Tuning a minibinder against a cyanobacterial photolyase/cryptochrome protein

The target is a photolyase/cryptochrome alpha/beta domain-containing protein from Cyanophyceae, possibly just one domain of it. Its binding site combines helices and loops, with aromatic and charged side chains. Every structure and binding effect here comes from computation, not measurement.

Target sequence: MPSLIWFNEDSLNPEHQMVKDYADAPKVYVFDAPYLQAQNIAKHRIQFIYEALLEIPSIQIYKGETVAVLLQLIKDLAISEVVTTETPNHMIKGWQNELQKSIDLVTYPEIFPVTDHSSPRRFSRYWRKHERSWLTV

Starting binder, 84 residues: FKAQPILEFLYYLKMQAREFYYVRGALSKEDFERLIRMLRRAKRLVERIARSKDKKEKRRIIRELRRLMDEITARLDDVYAALQ

Here is the predicted structure of the unmutated complex.
């Protein structure tokens, strides 16, 4: 069953479990210019995204409208399943909902969500919450 | 021992450090490079623990990893607090 991994800007992590679970799947990111303009993404943020993409081995980078690009790839590569991550970004969620009408979508949770804005020790708090479970021998 | 979620978290922390340095201008070059070195070392420790067959060795390396993770997260907390 051919799968495709679709990274969004909130999921640019080569260590993500989905990459290990779907080791043979092509990895895809779409530079969606209308989206980037609508989000008022600064030039240095675009550079930041590009540099993160360079660390994902064999990443395939496309330009265009995200859903249209992905639907074409699904057709061209005979993909039956798209694998991606959850995100708080409503525009990306909208694309996921649209894709789901045409293809099976496997969505992984993003376990480092944005945040408890009231926590001055957000990184330590998250680490402390999980360290016992992760470090048990 | 759960190497995978730790490796995911380490990469997330690396991306946060990069954001603070490149996007927010909230880290000096020296502090950023130090954080990157600490993150790289933490990854190596995780990999050593994962491949070790000796519980005593694992526990020793885990103590080192814990100290390093405590320091990395505390440093990132300080940067985040300064931005508030």
């Amino acid at each position: 069953m051919p799968s495709l991994i679709w990274f969004n800007e909130d999921s640019l992590n080569p260590e993500h479990q989905m990459v290990k679970d779907y080791a043979d799947a092509p990895k895809v990111y779409v530079f969606d210019a209308p989206y980037l303009q609508a989000q008022n993404i600064a030039k240095h943020r675009i550079q930041f995204i590009y540099e993160a993409l360079l660390e994902i081995p064999s990443i395939q980078i496309y330009k265009g409208e995200t859903v249209a690009v992905l639907l074409q790839l699904i057709k061209d590569l005979a993909i039956s399943e798209v694998v991606t991550t959850e995100t708080p970004n409503h525009m990306i969620k909208g694309w996921q909902n649209e894709l789901q009408k045409s293809i099976d979508l496997v969505t992984y949770p993003e376990i480092f969500p944005v945040t408890d804005h009231s926590s001055p020790r957000r990184f330590s708090r998250y680490w402390r919450k999980h360290e016992r479970s992760w470090l048990t021998v | 021992f759960k190497a995978q979620p730790i490796l995911e978290f380490l990469y997330y922390l690396k991306m946060q450090a990069r954001e603070f340095y490149y996007v927010r201008g909230a880290l000096s070059k020296e502090d950023f490079e130090r954080l990157i070195r600490m993150l790289r070392r933490a990854k190596r420790l995780v990999e050593r623990i994962a491949r070790s067959k000796d519980k005593k060795e694992k526990r020793r390396i885990i103590r080192e990893l814990r100290r390093l993770m405590d320091e990395i997260t505390a440093r990132l907390d300080d940067v985040y607090a300064a931005l508030q």

The binder has three helices and meets the target mainly with the first and third. All mutations are in the binder, and each design builds on the best design so far.

1. Glu8, in helix 1, lies against the target's Glu15, His16 and Phe112, while Ile62, in helix 3, touches its Leu135 and Val137. Is the Glu8Gln, Ile62Val variant expected to bind more strongly? Prediction: yes, and both mutations carry forward. Gln8 only grazes the target, and Val62 keeps Leu135. Removing a negative charge beside the target's Glu15 may help, though neither mutation is tested alone.

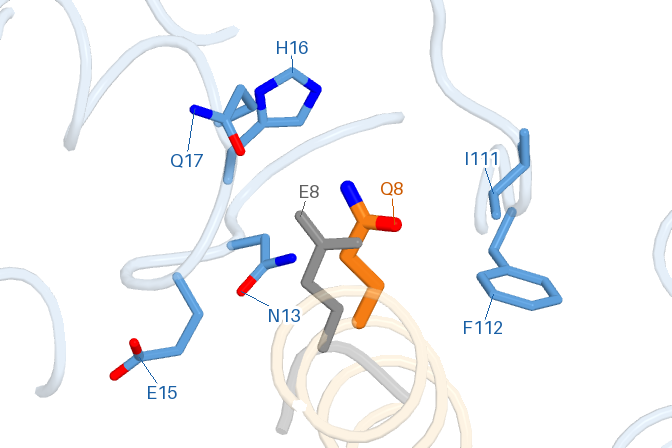
Glu8Gln near the target's Asn13, Glu15 and Phe112, with the old side chain gray, the new one orange and target residues blue. Throughout, dashed lines are the polar contacts of just the one model drawn; the text follows the consensus of the predictions, so the two can differ.

2. Arg34, in helix 2, has no lasting target contact; in helix 3, Arg66 touches the target's Leu135 and Tyr80 its Arg121. Are Arg34Glu, Arg66Lys and Tyr80Leu likely to hurt the interaction? Prediction: yes, so they are dropped. Glu34 stays clear, Lys66 adds a salt bridge to the target's Glu131, and Leu80 shifts to its Phe123. Losing the tyrosine may outweigh the new charge pair.

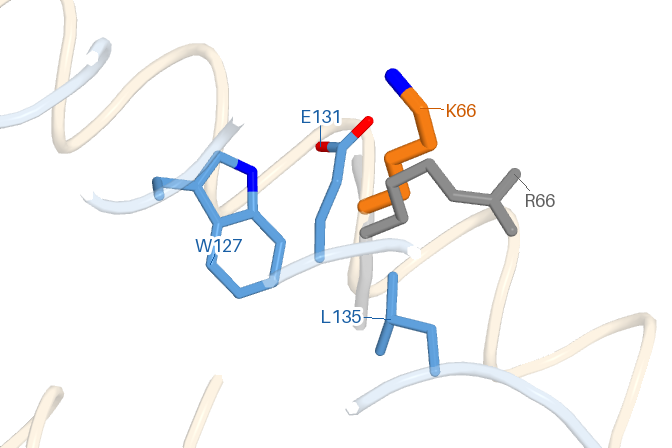
Arg66Lys with the target's Trp127, Glu131 and Leu135.

3. Gln4 hydrogen bonds to the target's Lys20 and Glu15 backbone, and Phe9 nestles among its Phe112, Tyr126, Trp127 and Trp134. Is the binder worse after Gln4Leu and Phe9Tyr? Prediction: yes, it binds worse. Leu4 loses those hydrogen bonds, while Tyr9 gains one to the target's Phe123 backbone. Either the lost bonds or a hydroxyl in a greasy pocket could be responsible.

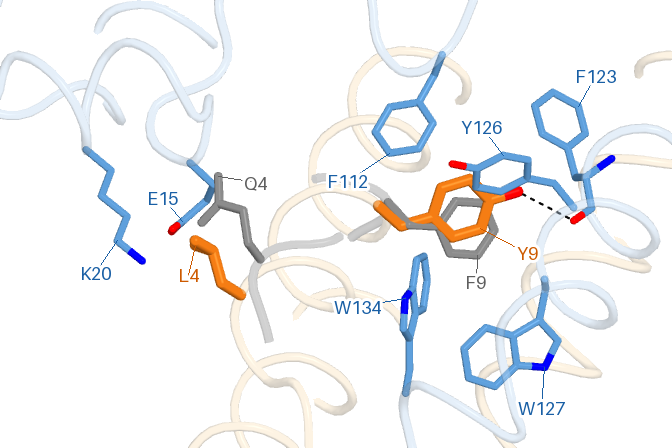
Phe9Tyr and Gln4Leu with the target's Glu15, Lys20, Phe112, Tyr126, Trp127 and Trp134.

4. In helix 3, Glu64 and Val79 make no regular target contact, and Tyr80 rests on the target's Arg121. Do Glu64Gln, Val79Thr and Tyr80Leu cost us anything? Prediction: yes, some binding is lost. Gln64 and Thr79 remain off the interface, and Leu80 meets the target's Arg122 and Phe123. Tyr80Leu recurs in a weaker design, suggesting that this loop prefers an aromatic ring.

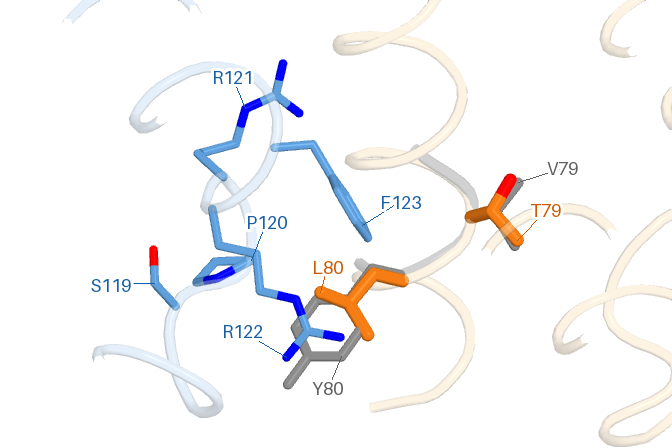
Tyr80Leu and Val79Thr with the target's Ser119 through Phe123.

5. Thr73, in helix 3, sits against the target's Phe123, Ser124 and Trp127 and hydrogen bonds to Ser124. Does Thr73Val at least match the best design so far? Prediction: no, it falls short. Valine has a similar shape and keeps the packing, but cannot make the side-chain hydrogen bond. That bond may be useful in this particular background.

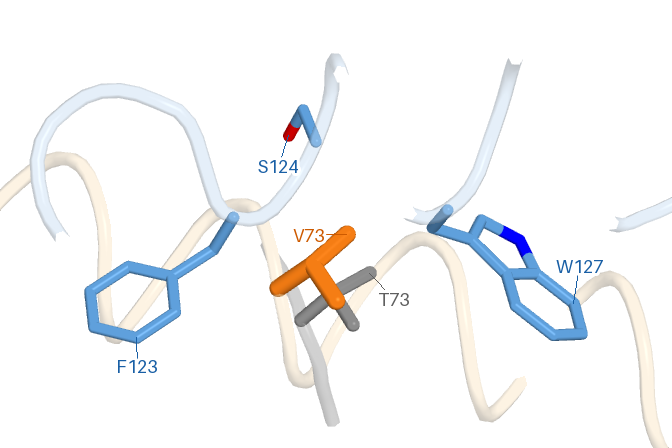
Thr73Val with the target's Phe123, Ser124 and Trp127.

6. Tyr11, in helix 1, touches the target's Leu12, Asn13 and Val114 and hydrogen bonds to the Leu12 backbone. Does Tyr11Gly impair binding? Prediction: no, it improves binding, and the mutation is kept. Gly11 just brushes the target's Asn13, but the binder's Gln8 gains a backbone hydrogen bond to Asn13 and contact with the target's His16. Removing the ring may let the helix settle better against this loop.

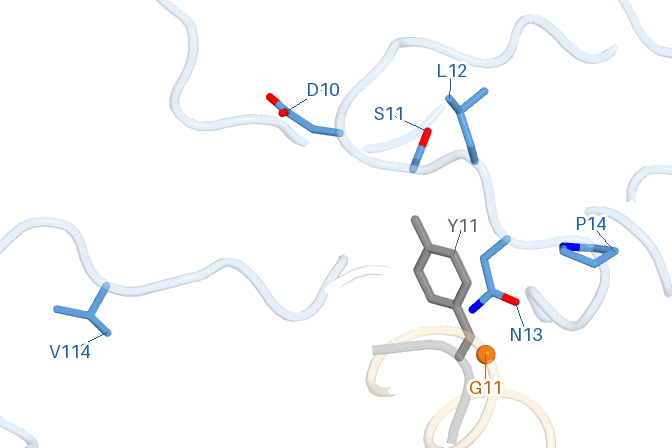
Tyr11Gly with the target's Leu12, Asn13, Pro14 and Val114.

7. Ile6 touches the target's Trp134, Phe20 its Phe123, and Thr73 still hydrogen bonds to its Ser124. Do Ile6Pro, Phe20Tyr and Thr73Ile strengthen binding? Prediction: no, it appears comparable, and they are not kept. All three retain their packing partners, which may explain the tolerance, although hydrogen bonds disappear at position 73 and at the binder's N-terminus.

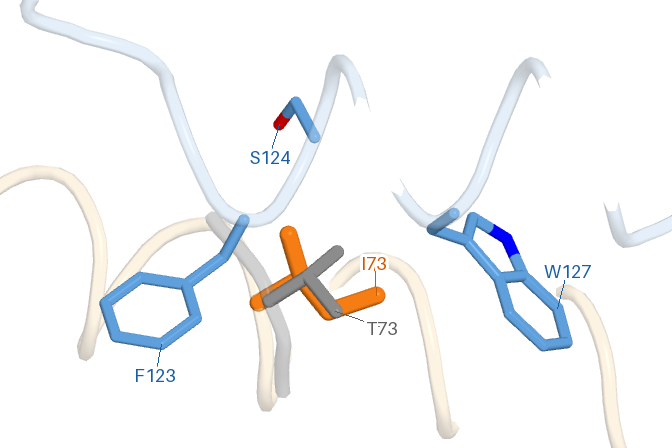
Thr73Ile with the target's Phe123, Ser124 and Trp127.

8. Glu19, in helix 1, forms a salt bridge with the target's Arg45 and leans on its Phe48. Is Glu19Tyr likely to hurt? Prediction: no, the interaction probably stays the same, so Glu19 remains. Tyr19 gives up the salt bridge but touches the target's Val114 as well as Phe48. Extra nonpolar contact may offset the lost charge pair.

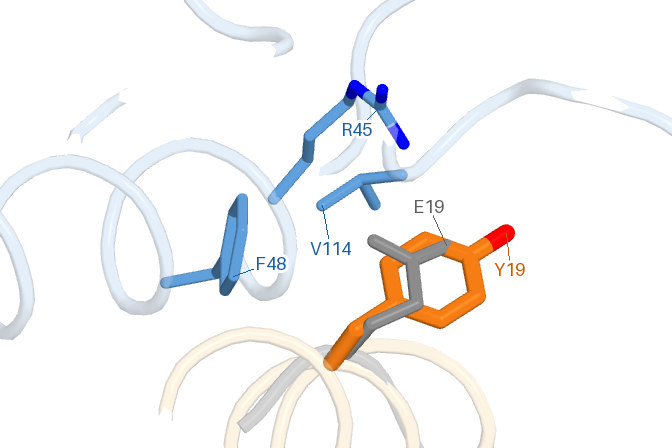
Glu19Tyr with the target's Arg45, Phe48 and Val114.

9. Tyr12 lies against the target's Ile111, Phe112 and Phe123, Gln16 touches Phe123 too, and Arg66 contacts its Glu131 and Leu135. Is the binder worse after Tyr12Ser, Gln16Ala and Arg66Lys? Prediction: no, it binds better, and all three carry forward. Ser12 hydrogen bonds to the target's Glu110, Ala16 keeps Phe123, and Lys66 keeps Leu135 but has no salt bridge. The binder's Phe9 and Met15 regain the target's Phe112 and Phe48, respectively. Smaller side chains may let helix 1 fit more snugly, but the credit cannot be divided.

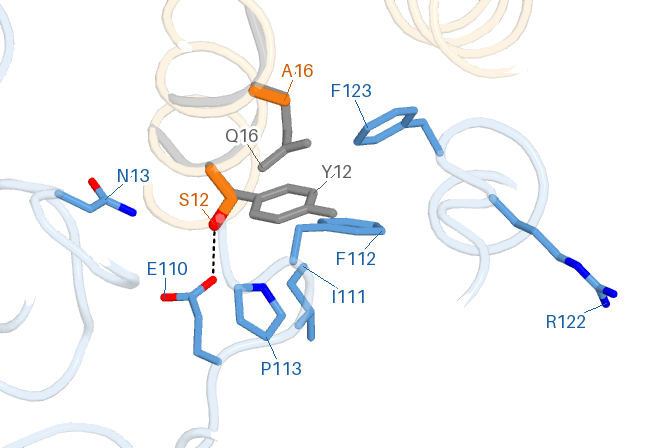
Tyr12Ser and Gln16Ala with the target's Glu110, Ile111, Phe112 and Phe123.

10. Lys2 hydrogen bonds to the target's Ser133 and Trp134, Ser12 to its Glu110, and Glu19 now pairs with its Arg121. Do Lys2Val, Ser12Asn and Glu19Gln cost us binding? Prediction: yes, binding weakens. Val2 retains only the backbone bond to Trp134, and Gln19 loses the salt bridge and most of its packing. These losses plausibly outweigh Asn12's added hydrogen bond to the target's Asn13.

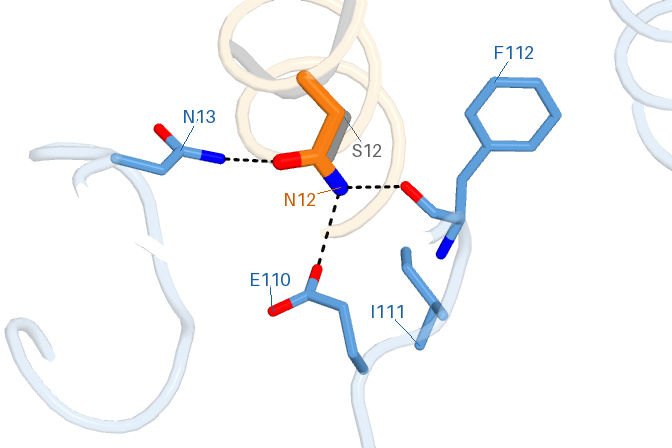
Ser12Asn with the target's Asn13, Glu110, Ile111 and Phe112.

11. In helix 1, Leu13 touches the target's Phe123, while Arg18 lies along its Phe48, Glu51 and Ala52 and forms a salt bridge with Glu55. Does the Leu13Phe, Arg18Tyr variant hold its own against the best design so far? Prediction: no, it falls far short. Phe13 also reaches the target's Phe112, and Tyr18 trades the salt bridge for a hydrogen bond. Crowding and the lost positive charge beside an acidic patch are both possible causes.

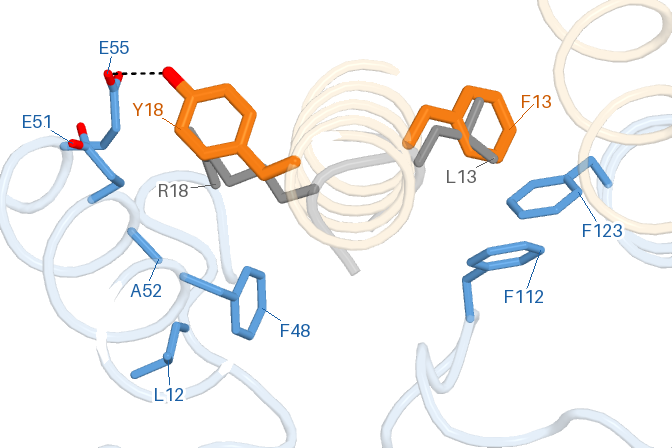
Arg18Tyr and Leu13Phe with the target's Phe48, Glu51, Glu55, Phe112 and Phe123.

12. Gly11 skims the target's Asn13, Asp54 sits in a loop without stable target contact, and Tyr80 packs against the target's Pro120 and Arg121 while hydrogen bonding to that loop's backbone. Do Gly11Ser, Asp54Ser and Tyr80Gln impair binding? Prediction: yes, they do. Ser54 stays clear, Ser11 hydrogen bonds to Asn13, and Gln80 bonds to the target's His117, Ser119 and Arg122. However, the binder's Met15 and Tyr22 lose the target's Phe48, so the new polar contacts may come at the expense of packing.

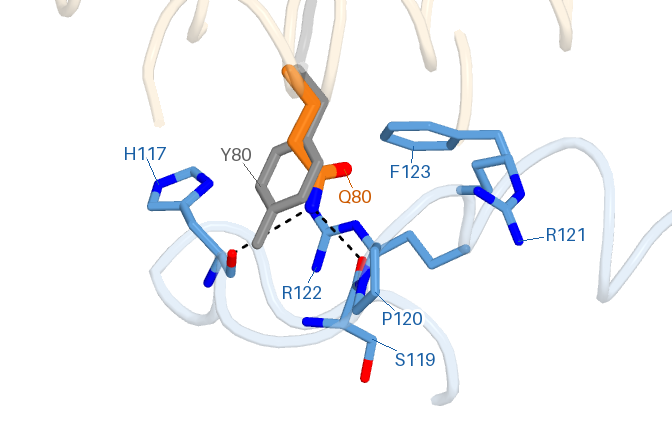
Tyr80Gln with the target's His117 and Ser119 through Phe123.

13. Gly11 has only its light contact with the target's Asn13, and Leu13 rests on the target's Phe123. Do Gly11Glu and Leu13Tyr strengthen binding? Prediction: no, it appears far weaker. Glu11 presses against the target's Asn13, Pro14 and Glu15, near the like charge of its Glu55, while Tyr13 hydrogen bonds to the Phe123 backbone. Repulsion may contribute, and another steep drop with a ring at position 13 suggests that space is limited.

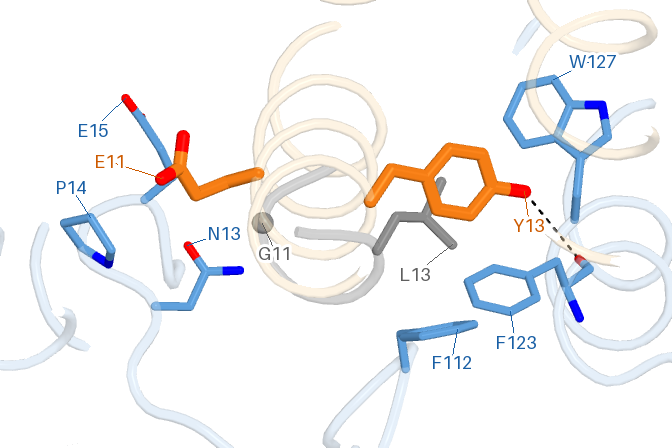
Gly11Glu and Leu13Tyr with the target's Asn13, Pro14, Glu15 and Phe123.

14. Val46, in helix 2, has no persistent target contact, and Thr73 hydrogen bonds to the target's Ser124. Are Val46Thr and Thr73Val likely to hurt? Prediction: no, binding probably stays the same, and neither is kept. Thr46 remains off the interface, while Val73 keeps the packing without the hydrogen bonds. Thr73Val alone lowered predicted binding earlier, so the hydroxyl's value seems to depend on context.

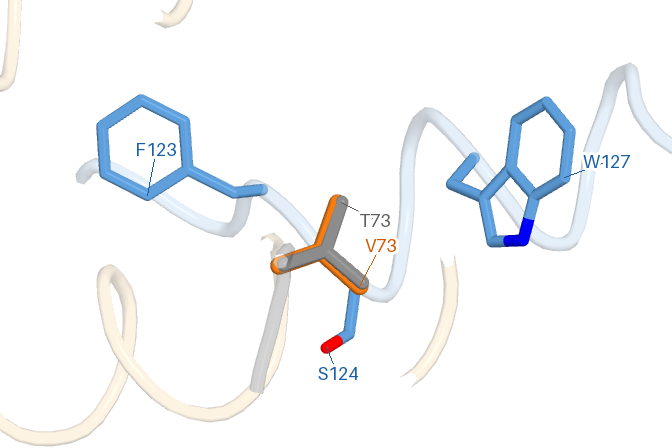
Thr73Val beside the target's Phe123, Ser124 and Trp127.

15. Phe9 fills the pocket formed by the target's Ile111, Phe112, Tyr126, Trp127 and Trp134, and Glu19 pairs with its Arg121. Is the binder worse after Phe9Tyr and Glu19Gln? Prediction: yes, it binds worse. Tyr9 again bonds to the target's Phe123 backbone but loses Phe112, and Gln19 gives up the salt bridge with no new partner. Each mutation has appeared in another weaker design, so both are suspect.

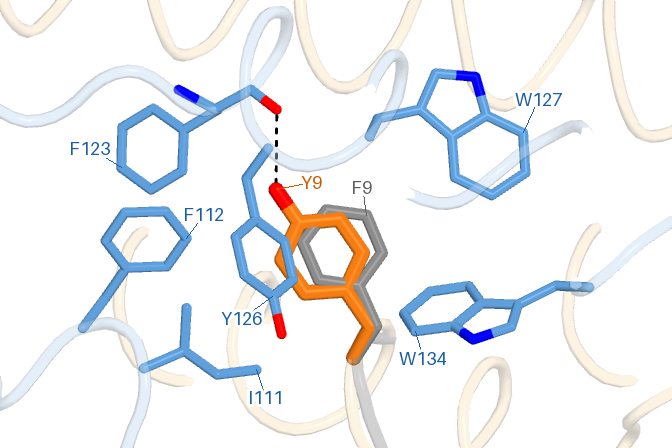
Phe9Tyr with the target's Ile111, Phe112, Phe123, Tyr126, Trp127 and Trp134.

16. Gln8 touches the target's His16 and hydrogen bonds to its Asn13 and Gln17. Does Gln8Ser cost us anything? Prediction: no, binding holds, and Gln8 stays. Ser8 keeps only the backbone hydrogen bond to Asn13, suggesting that the longer side chain contributes little.

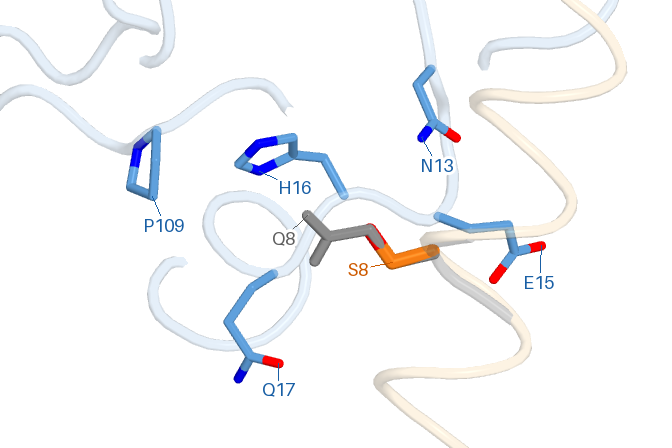
Gln8Ser with the target's Asn13, Glu15, His16 and Gln17.

The best design overall is design 9, carrying Glu8Gln, Tyr11Gly, Tyr12Ser, Gln16Ala, Ile62Val and Arg66Lys. It is predicted to bind far better than the starting binder, with a confidently modelled interface.

Final sequence: FKAQPILQFLGSLKMAAREFYYVRGALSKEDFERLIRMLRRAKRLVERIARSKDKKEKRRIVRELKRLMDEITARLDDVYAALQ

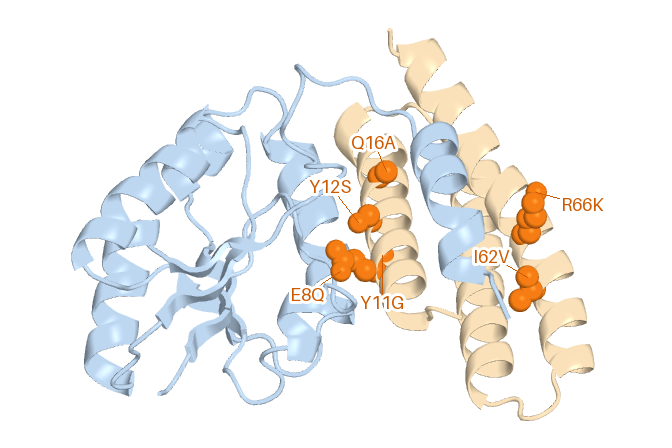
The final complex, with the target pale blue, the binder pale orange and side chains that differ from the start shown as orange spheres.

So what does this target want? The predictions favor a nonpolar core: the binder's Phe9 in the aromatic pocket, Leu13, Phe20 and Leu76 around the target's Phe123, and Met15 against its Phe48. They also favor a trim helix 1, with glycine at 11, neutral glutamine or serine at 8 and, as a group with Lys66, serine at 12 and alanine at 16.

Around that core, the favored binder keeps Arg18 facing the target's Glu55, glutamate or possibly tyrosine at 19, and Tyr80 on the target's Ser119 to Arg121 loop. Its Thr73 and Asp77 hydrogen bond to the target's Ser124, though threonine is sometimes replaceable.

The predictions argue against rings at 13, side chains at 11, tyrosine at 9, glutamine at 19, and replacing Arg18 or Tyr80, although most of this evidence comes from combined mutations. Here, a new hydrogen bond often accompanies weaker predicted binding, so look at the fit of the whole helix.